Client: My target is an acyl carrier protein from an unclassified Kitasatospora: MATTTEHGPVVADIIGIFADILDADGEISPDSDFFESGGNSVLAGVLVAKLQKAFQAKVTIREVFAASTPAQLADVVVARAAAPR

The starting binder is this nanobody: DVQLVESGGGLVNPGGSLRLSCAASGRTFGIVAMGWFRQAPGKEREFVVAILRSGRTEDAVSLEGRFTISRDNAKNTVYLQINSLRPEDTAVYYCASTGFVYDPSAGRYKPYKYWGQGTLVTVSS

Predicted complex (target, then binder):
Amino acid sequence: MATTTEHGPVVADIIGIFADILDADGEISPDSDFFESGGNSVLAGVLVAKLQKAFQAKVTIREVFAASTPAQLADVVVARAAAPR
Amino acid sequence: DVQLVESGGGLVNPGGSLRLSCAASGRTFGIVAMGWFRQAPGKEREFVVAILRSGRTEDAVSLEGRFTISRDNAKNTVYLQINSLRPEDTAVYYCASTGFVYDPSAGRYKPYKYWGQGTLVTVSS
């Protein structure tokens, strides 16, 4: 599977967002689960707002629960940014 | 435990401004974020604004920058400045705190989330 290079900059950006929200210096990987890393529904609100501002991608809190790692969220964000409005 | 005390709500005129305060007390170690949510009558509680440990802030895009959070670390207090008040801003405003606290029974840090009791802001018409 050669998937990380195509989304690499987006994954890296989301890792930074996770680390900032969760106050988790250097411990966030593409596979780190937001909620296992200390997230909750309050912090998911912050995450959704940051994703909308960073990527112009409307992601719901429900979608964060379903795609809760940076790698998974990158797929959602890229699909949302590519879709016609 | 973290205890949150909100203050500063009241009746205001449209176009006015209001500052709410939220003081955190108790075990404040491990706070990652503090922020504000609101709940208007008949509506679900919605995210307003938060400040992270780094000092970075994040607000809901729909609020058009009228809501500004600030923090006084010496007092362990966050403030919500609400400008250009509109009748649709009428709501109960809740302070929230989240972070980590050590759990001796589990032998590790556990996440926490606390809410205040809320403070009512009413914008007259």
């Amino acid at each position: 599977m050669a998937t990380t290079t195509e989304h690499g900059p987006v994954v890296a950006d989301i890792i930074g967002i996770f680390a900032d929200i969760l106050d988790a210096d250097g411990e966030i990987s593409p596979d780190s689960d937001f909620f296992e890393s200390g997230g909750n529904s309050v912090l998911a609100g912050v995450l959704v707002a940051k994703l909308q501002k960073a990527f112009q991608a409307k992601v719901t809190i429900r979608e964060v629960f379903a795609a809760s790692t940076p790698a998974q969220l990158a797929d959602v964000v890229v699909a949302r940014a590519a879709a016609p409005r | 435990d973290v205890q949150l005390v909100e203050s500063g709500g009241g009746l205001v005129n449209p176009g006015g401004s209001l500052r709410l305060s939220c003081a955190a007390s108790g075990r404040t170690f491990g706070i990652v974020a503090m922020g504000w949510f609101r709940q208007a009558p008949g509506k679900e509680r919605e995210f307003v604004v938060a400040i992270l440990r780094s000092g970075r802030t994040e607000d809901a895009v729909s609020l058009e920058g009228r809501f500004t959070i600030s923090r006084d670390n010496a007092k362990n207090t966050v403030y919500l400045q609400i400008n250009s008040l509109r009748p649709e801003d009428t709501a109960v405003y809740y302070c929230a705190s989240t972070g980590f606290v050590y759990d001796p029974s589990a032998g590790r840090y556990k996440p926490y989330k606390y809410w205040g009791q809320g403070t009512l802001v009413t914008v007259s018409s």

How does it sit?

Consultant: Every structure and binding effect we discuss is a computed prediction rather than a measurement. Numbering runs sequentially along each chain, without an antibody scheme.

The nanobody lies along the target's helical stretch from Ser41 to Lys53. Its framework residues Phe37 and Trp115 rest on target Val42, and its Phe47 on target Val46. In CDR2, Arg53 and Arg56 pair with target Asp23 and Asp20, while Glu58 forms salt bridges with target Lys50 and Lys53. CDR3 covers the region around target Asn40 and Ser41.

Client: What does Lys113Glu do in the binder?

Consultant: The predicted effect is strongly positive, and this becomes the best design so far. The CDR3 lysine hydrogen-bonds to target Ser41 and leans on Val42, whereas glutamate bonds to the Ser41 backbone. That serine begins a helix, where exposed backbone NH groups probably favor a negative charge.

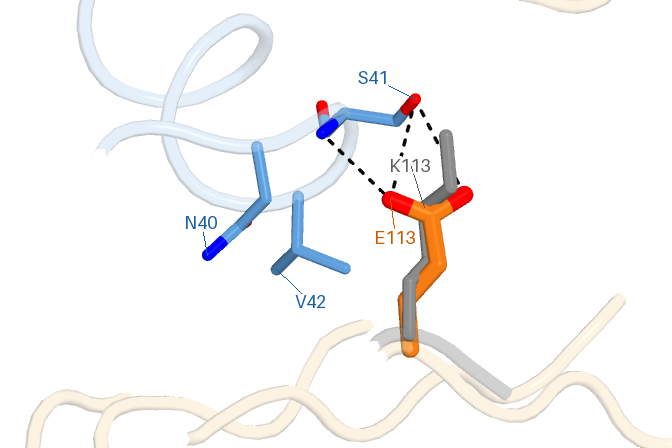
Lys113Glu near target Asn40, Ser41 and Val42, with the old binder laid onto the new pose, the old side chain gray, the new orange and target residues blue. The close-ups each come from a single predicted structure, whose polar contacts are dashed; the text counts only contacts that most of the models share.

Client: And Glu58Asp+Glu113Gly on top of that?

Consultant: That pair has a strongly negative predicted effect and is dropped. Binder Glu58 spans target Val46, Ala49, Lys50 and Lys53 beforehand, but the variant cannot be placed reliably. Shortening one glutamate and removing the other may weaken two anchors at once.

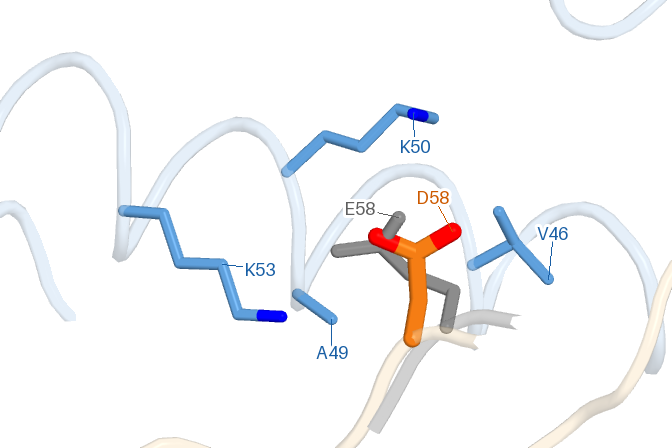
Glu58Asp beside target Val46, Ala49, Lys50 and Lys53.

Client: What about Glu58His alone?

Consultant: The predicted effect is again strongly negative, so glutamate stays. Histidine still touches target Val46 and Lys50 but forms neither salt bridge, and binder Asp59 loses its bridge to target Lys53 too. These lysines appear to need an acidic partner at position 58.

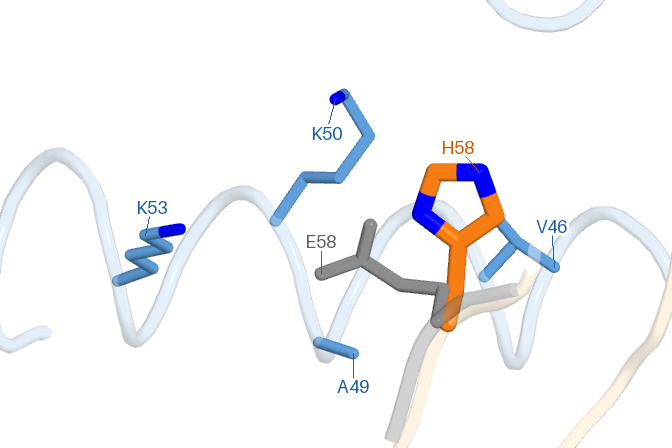
Glu58His with target Val46, Ala49, Lys50 and Lys53.

Client: How does Val32Glu fare?

Consultant: Its predicted effect is positive, and it is carried forward. In CDR1, valine rests against target Leu43, while glutamate has no lasting partner. Binder Glu113 gains packing against target Ser41, but the contacts at position 32 don't explain the improvement.

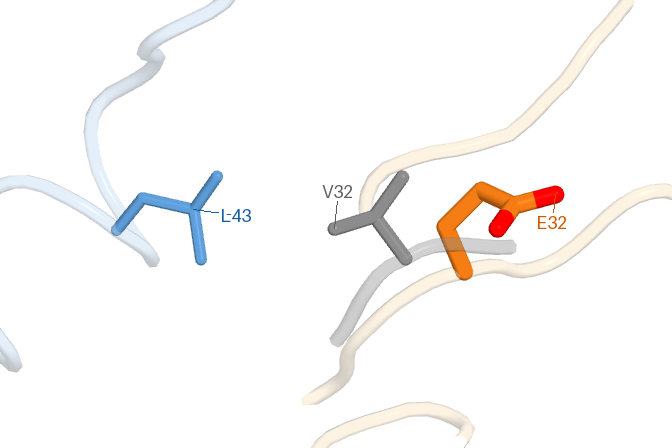
Val32Glu near target Leu43.

Client: What happens with Gly35Ala+Ala50Lys?

Consultant: The prediction is strongly negative, so neither is kept. Binder Gly35 grazes target Val42, and binder Ala50 grazes Val42 and Val46. The variant has no dependable pose. A long, charged lysine may fit poorly against those valines, though its share of the loss isn't isolated.

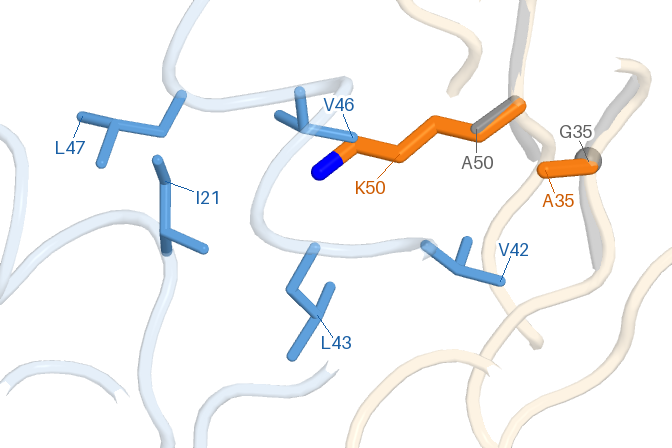
Gly35Ala+Ala50Lys laid onto the earlier design's pose, near target Val42, Leu43 and Val46.

Client: And Ala96Phe+Thr98Val?

Consultant: A large negative effect is predicted, and both are discarded. In CDR3, Ala96 just reaches target Val42, and Thr98 sits against target Asn40. The variant's placement is uncertain, so crowding by phenylalanine and loss of the threonine hydroxyl are only possible explanations.

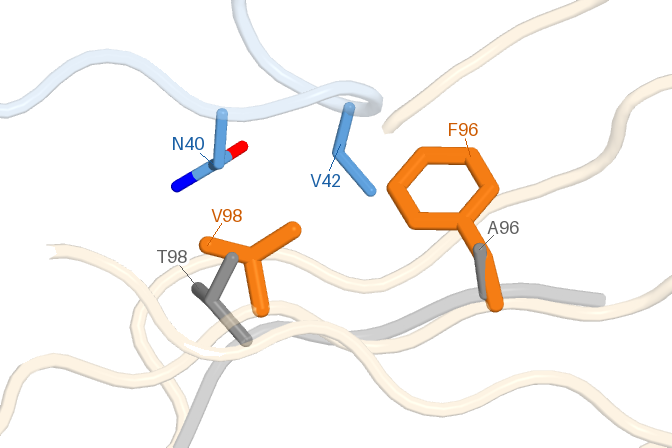
Ala96Phe+Thr98Val laid onto the earlier design's pose, beside target Asn40 and Val42.

Client: What comes of Met34Glu+Asp59Thr?

Consultant: Together they have a positive predicted effect and join the best design so far. Binder position 34 brushes target Val42 with either side chain. Position 59 exchanges a salt bridge to target Lys53 for light contact with Ala49 and Lys53, and binder Ala33 gains packing on target Leu43. That packing may help, but neither mutation can take the credit alone.

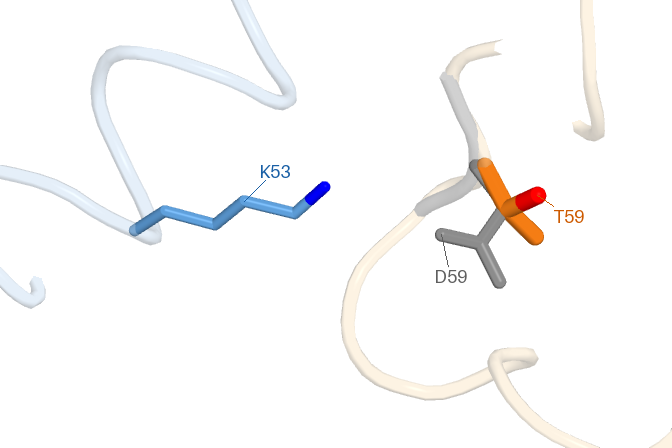
Asp59Thr beside target Lys53.

Client: What does Ala106Ser do?

Consultant: The predicted effect is neutral, so alanine remains. Neither side chain at this CDR3 position keeps contact with the target, which probably explains why an added hydroxyl matters little.

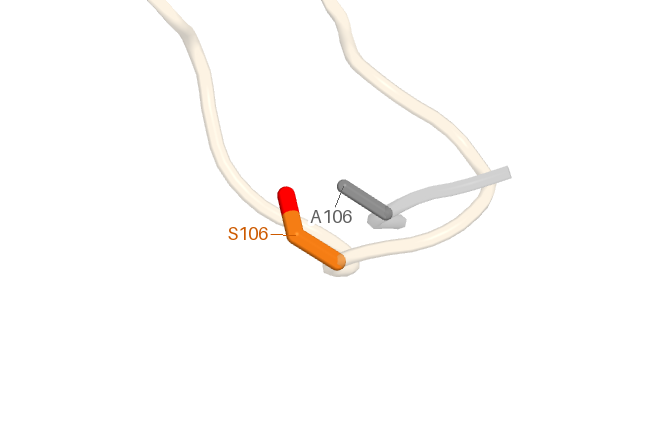
Ala106Ser, with no target residue near enough to draw.

Client: How about Thr59Ala+Glu113Leu?

Consultant: This design is set aside, with a strongly negative predicted effect. Binder Glu113 now hydrogen-bonds to both the backbone and side chain of target Ser41, which leucine's side chain cannot do. Binder Ala59 only grazes target Ala49, and binder Phe37 and Phe47 lose their contacts with target Ile61 and Ala49. The missing hydrogen bonds are a plausible cause, though two positions change.

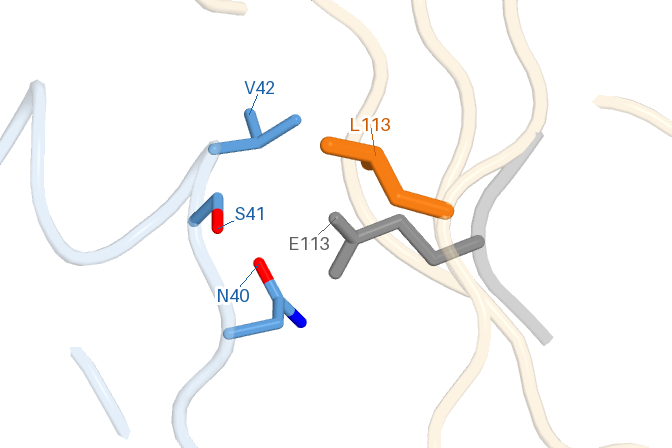
Glu113Leu near target Asn40, Ser41 and Val42.

Client: And Glu32Leu+Gly35Ser?

Consultant: The predicted effect is negative, and neither is adopted. Glutamate skims target Leu43, while leucine also skims Leu22 and Asp23. Binder position 35 stays in faint contact with target Val42. Binder Arg53 gains a salt bridge to target Asp23, but binder Ala33 comes away from Val42 and Leu43, which may outweigh the gains.

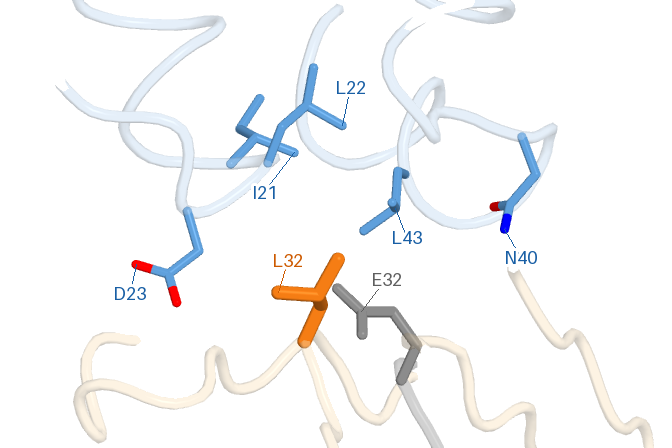
Glu32Leu with target Leu22, Asp23, Asn40 and Leu43.

Client: What about Leu52Val?

Consultant: Essentially no change is predicted, so leucine stays. It lightly touches target Leu43 and Val46, and the shorter valine holds neither. Elsewhere, the binder loses its Ala33 packing and Arg56 salt bridge, while its Glu32 gains a hydrogen bond to target Asn40. These shifts may offset each other.

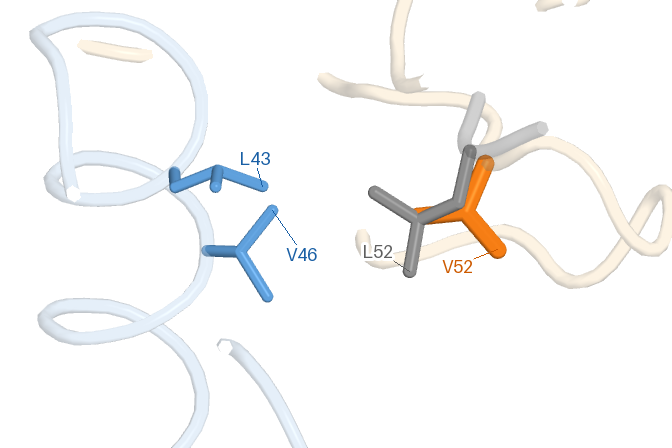
Leu52Val near target Leu43 and Val46.

Client: How does Arg56Ser compare?

Consultant: It comes out neutral in the prediction, and arginine is retained. Serine gives up the salt bridge to target Asp20 and finds no new partner. Binder Ala33 loses its packing, and target Asn40 hydrogen-bonds to binder Glu32 instead of Thr98. The bridge seems dispensable, perhaps because water competes for such charges.

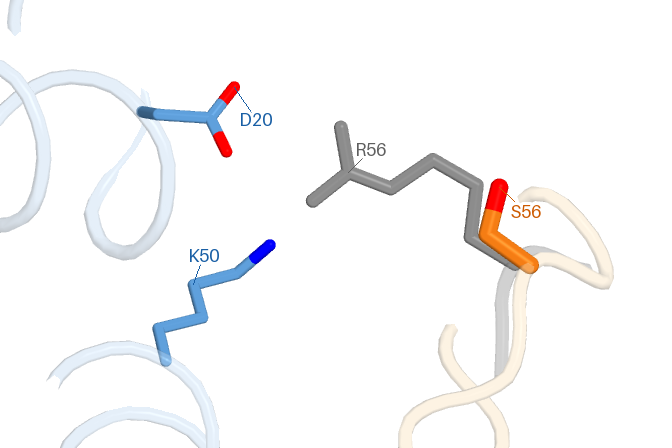
Arg56Ser with target Asp20 and Lys50.

Client: What does Glu113Gly do by itself?

Consultant: Its predicted effect is strongly negative, so it is dropped. Glycine loses both hydrogen bonds to target Ser41 and hardly reaches it, while binder Glu58 slips off target Ala49. This mutation could account for the earlier Glu58Asp+Glu113Gly result, leaving aspartate at 58 an open question.

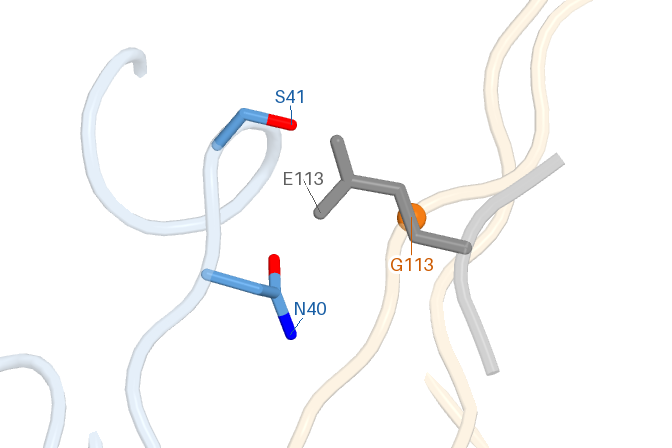
Glu113Gly beside target Asn40 and Ser41.

Client: And Glu113His?

Consultant: Here too the predicted effect is strongly negative, and glutamate remains. Histidine lies against target Asn40 without bonding to Ser41, suggesting that polarity alone is not enough.

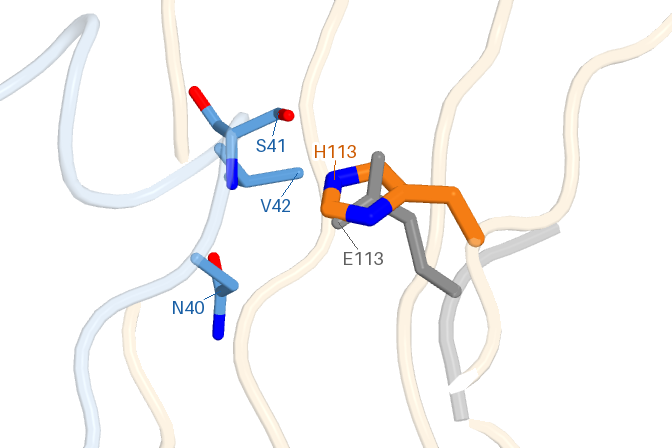
Glu113His near target Asn40, Ser41 and Val42.

Client: What about Glu113Thr?

Consultant: The predicted effect is negative, though less severe, and it isn't kept. Threonine holds a hydrogen bond and packing with target Ser41 but misses its backbone, and binder Ala33 loses target Leu43. Preserving part of the Ser41 interaction probably softens the loss.

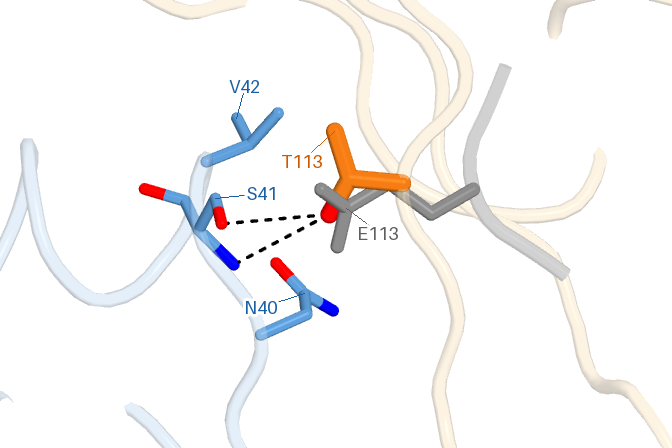
Glu113Thr with target Asn40, Ser41 and Val42.

Client: How does Ala33Met fare?

Consultant: A negative effect is predicted, so alanine stays. Methionine keeps alanine's contacts with target Val42 and Leu43 and adds Val46, with further packing gained nearby. However, binder Glu113 loses a hydrogen bond to target Ser41, and binder Thr98 stops packing against target Asn40. The extra bulk may nudge CDR3 out of place.

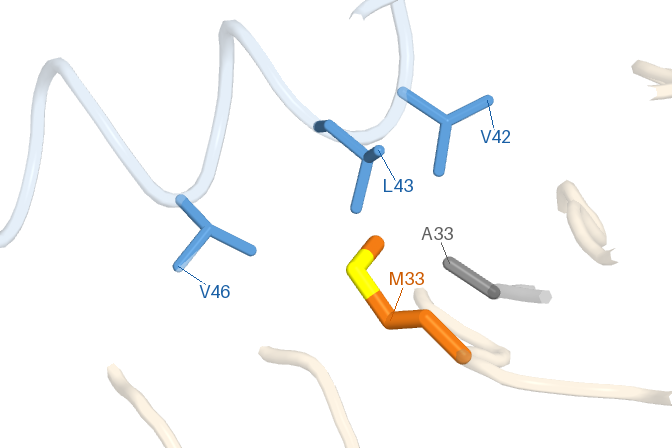
Ala33Met against target Val42, Leu43 and Val46.

Client: Which design is best overall?

Consultant: The one carrying Val32Glu+Met34Glu+Asp59Thr+Lys113Glu: DVQLVESGGGLVNPGGSLRLSCAASGRTFGIEAEGWFRQAPGKEREFVVAILRSGRTETAVSLEGRFTISRDNAKNTVYLQINSLRPEDTAVYYCASTGFVYDPSAGRYKPYEYWGQGTLVTVSS

Relative to the start, the predicted effect is strongly positive, and the interface is modelled with confidence.

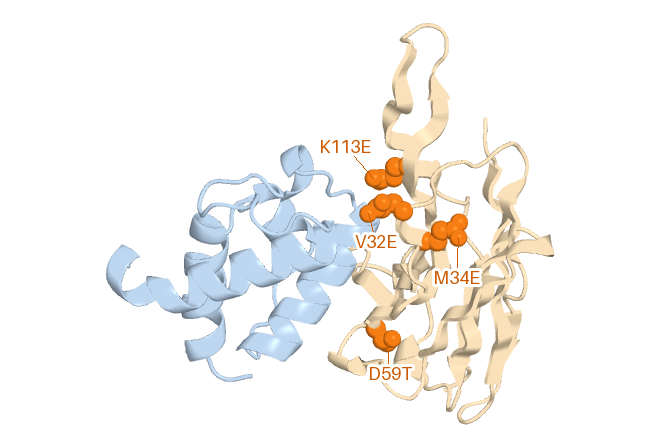
The whole final complex, with the target pale blue, the binder pale orange and side chains that differ from the start as orange spheres.

Client: So what does this target want from a binder?

Consultant: The predictions favor two acidic anchors flanking a hydrophobic patch. Binder Glu113 bonds to the backbone and side chain of target Ser41 and outperforms every alternative tried. Binder Glu58 pairs with target Lys50 and Lys53, where histidine is a poor substitute.

Between them, binder Ala33, Phe37 and Phe47 cover target Val42, Leu43 and Val46, with alanine preferred to methionine at 33. Binder Thr98 bonds to target Asn40. Framework Glu44 and Glu64 pair with target Arg62 and Lys53, although they, like the phenylalanines, are untested by mutation.

The predictions also favor binder Glu32, and Glu34 together with Thr59, while positions 52, 56 and 106 tolerate the substitutions tried. They argue against removing either anchor or adding bulk near target Val42, since extra packing there need not repay a lost hydrogen bond.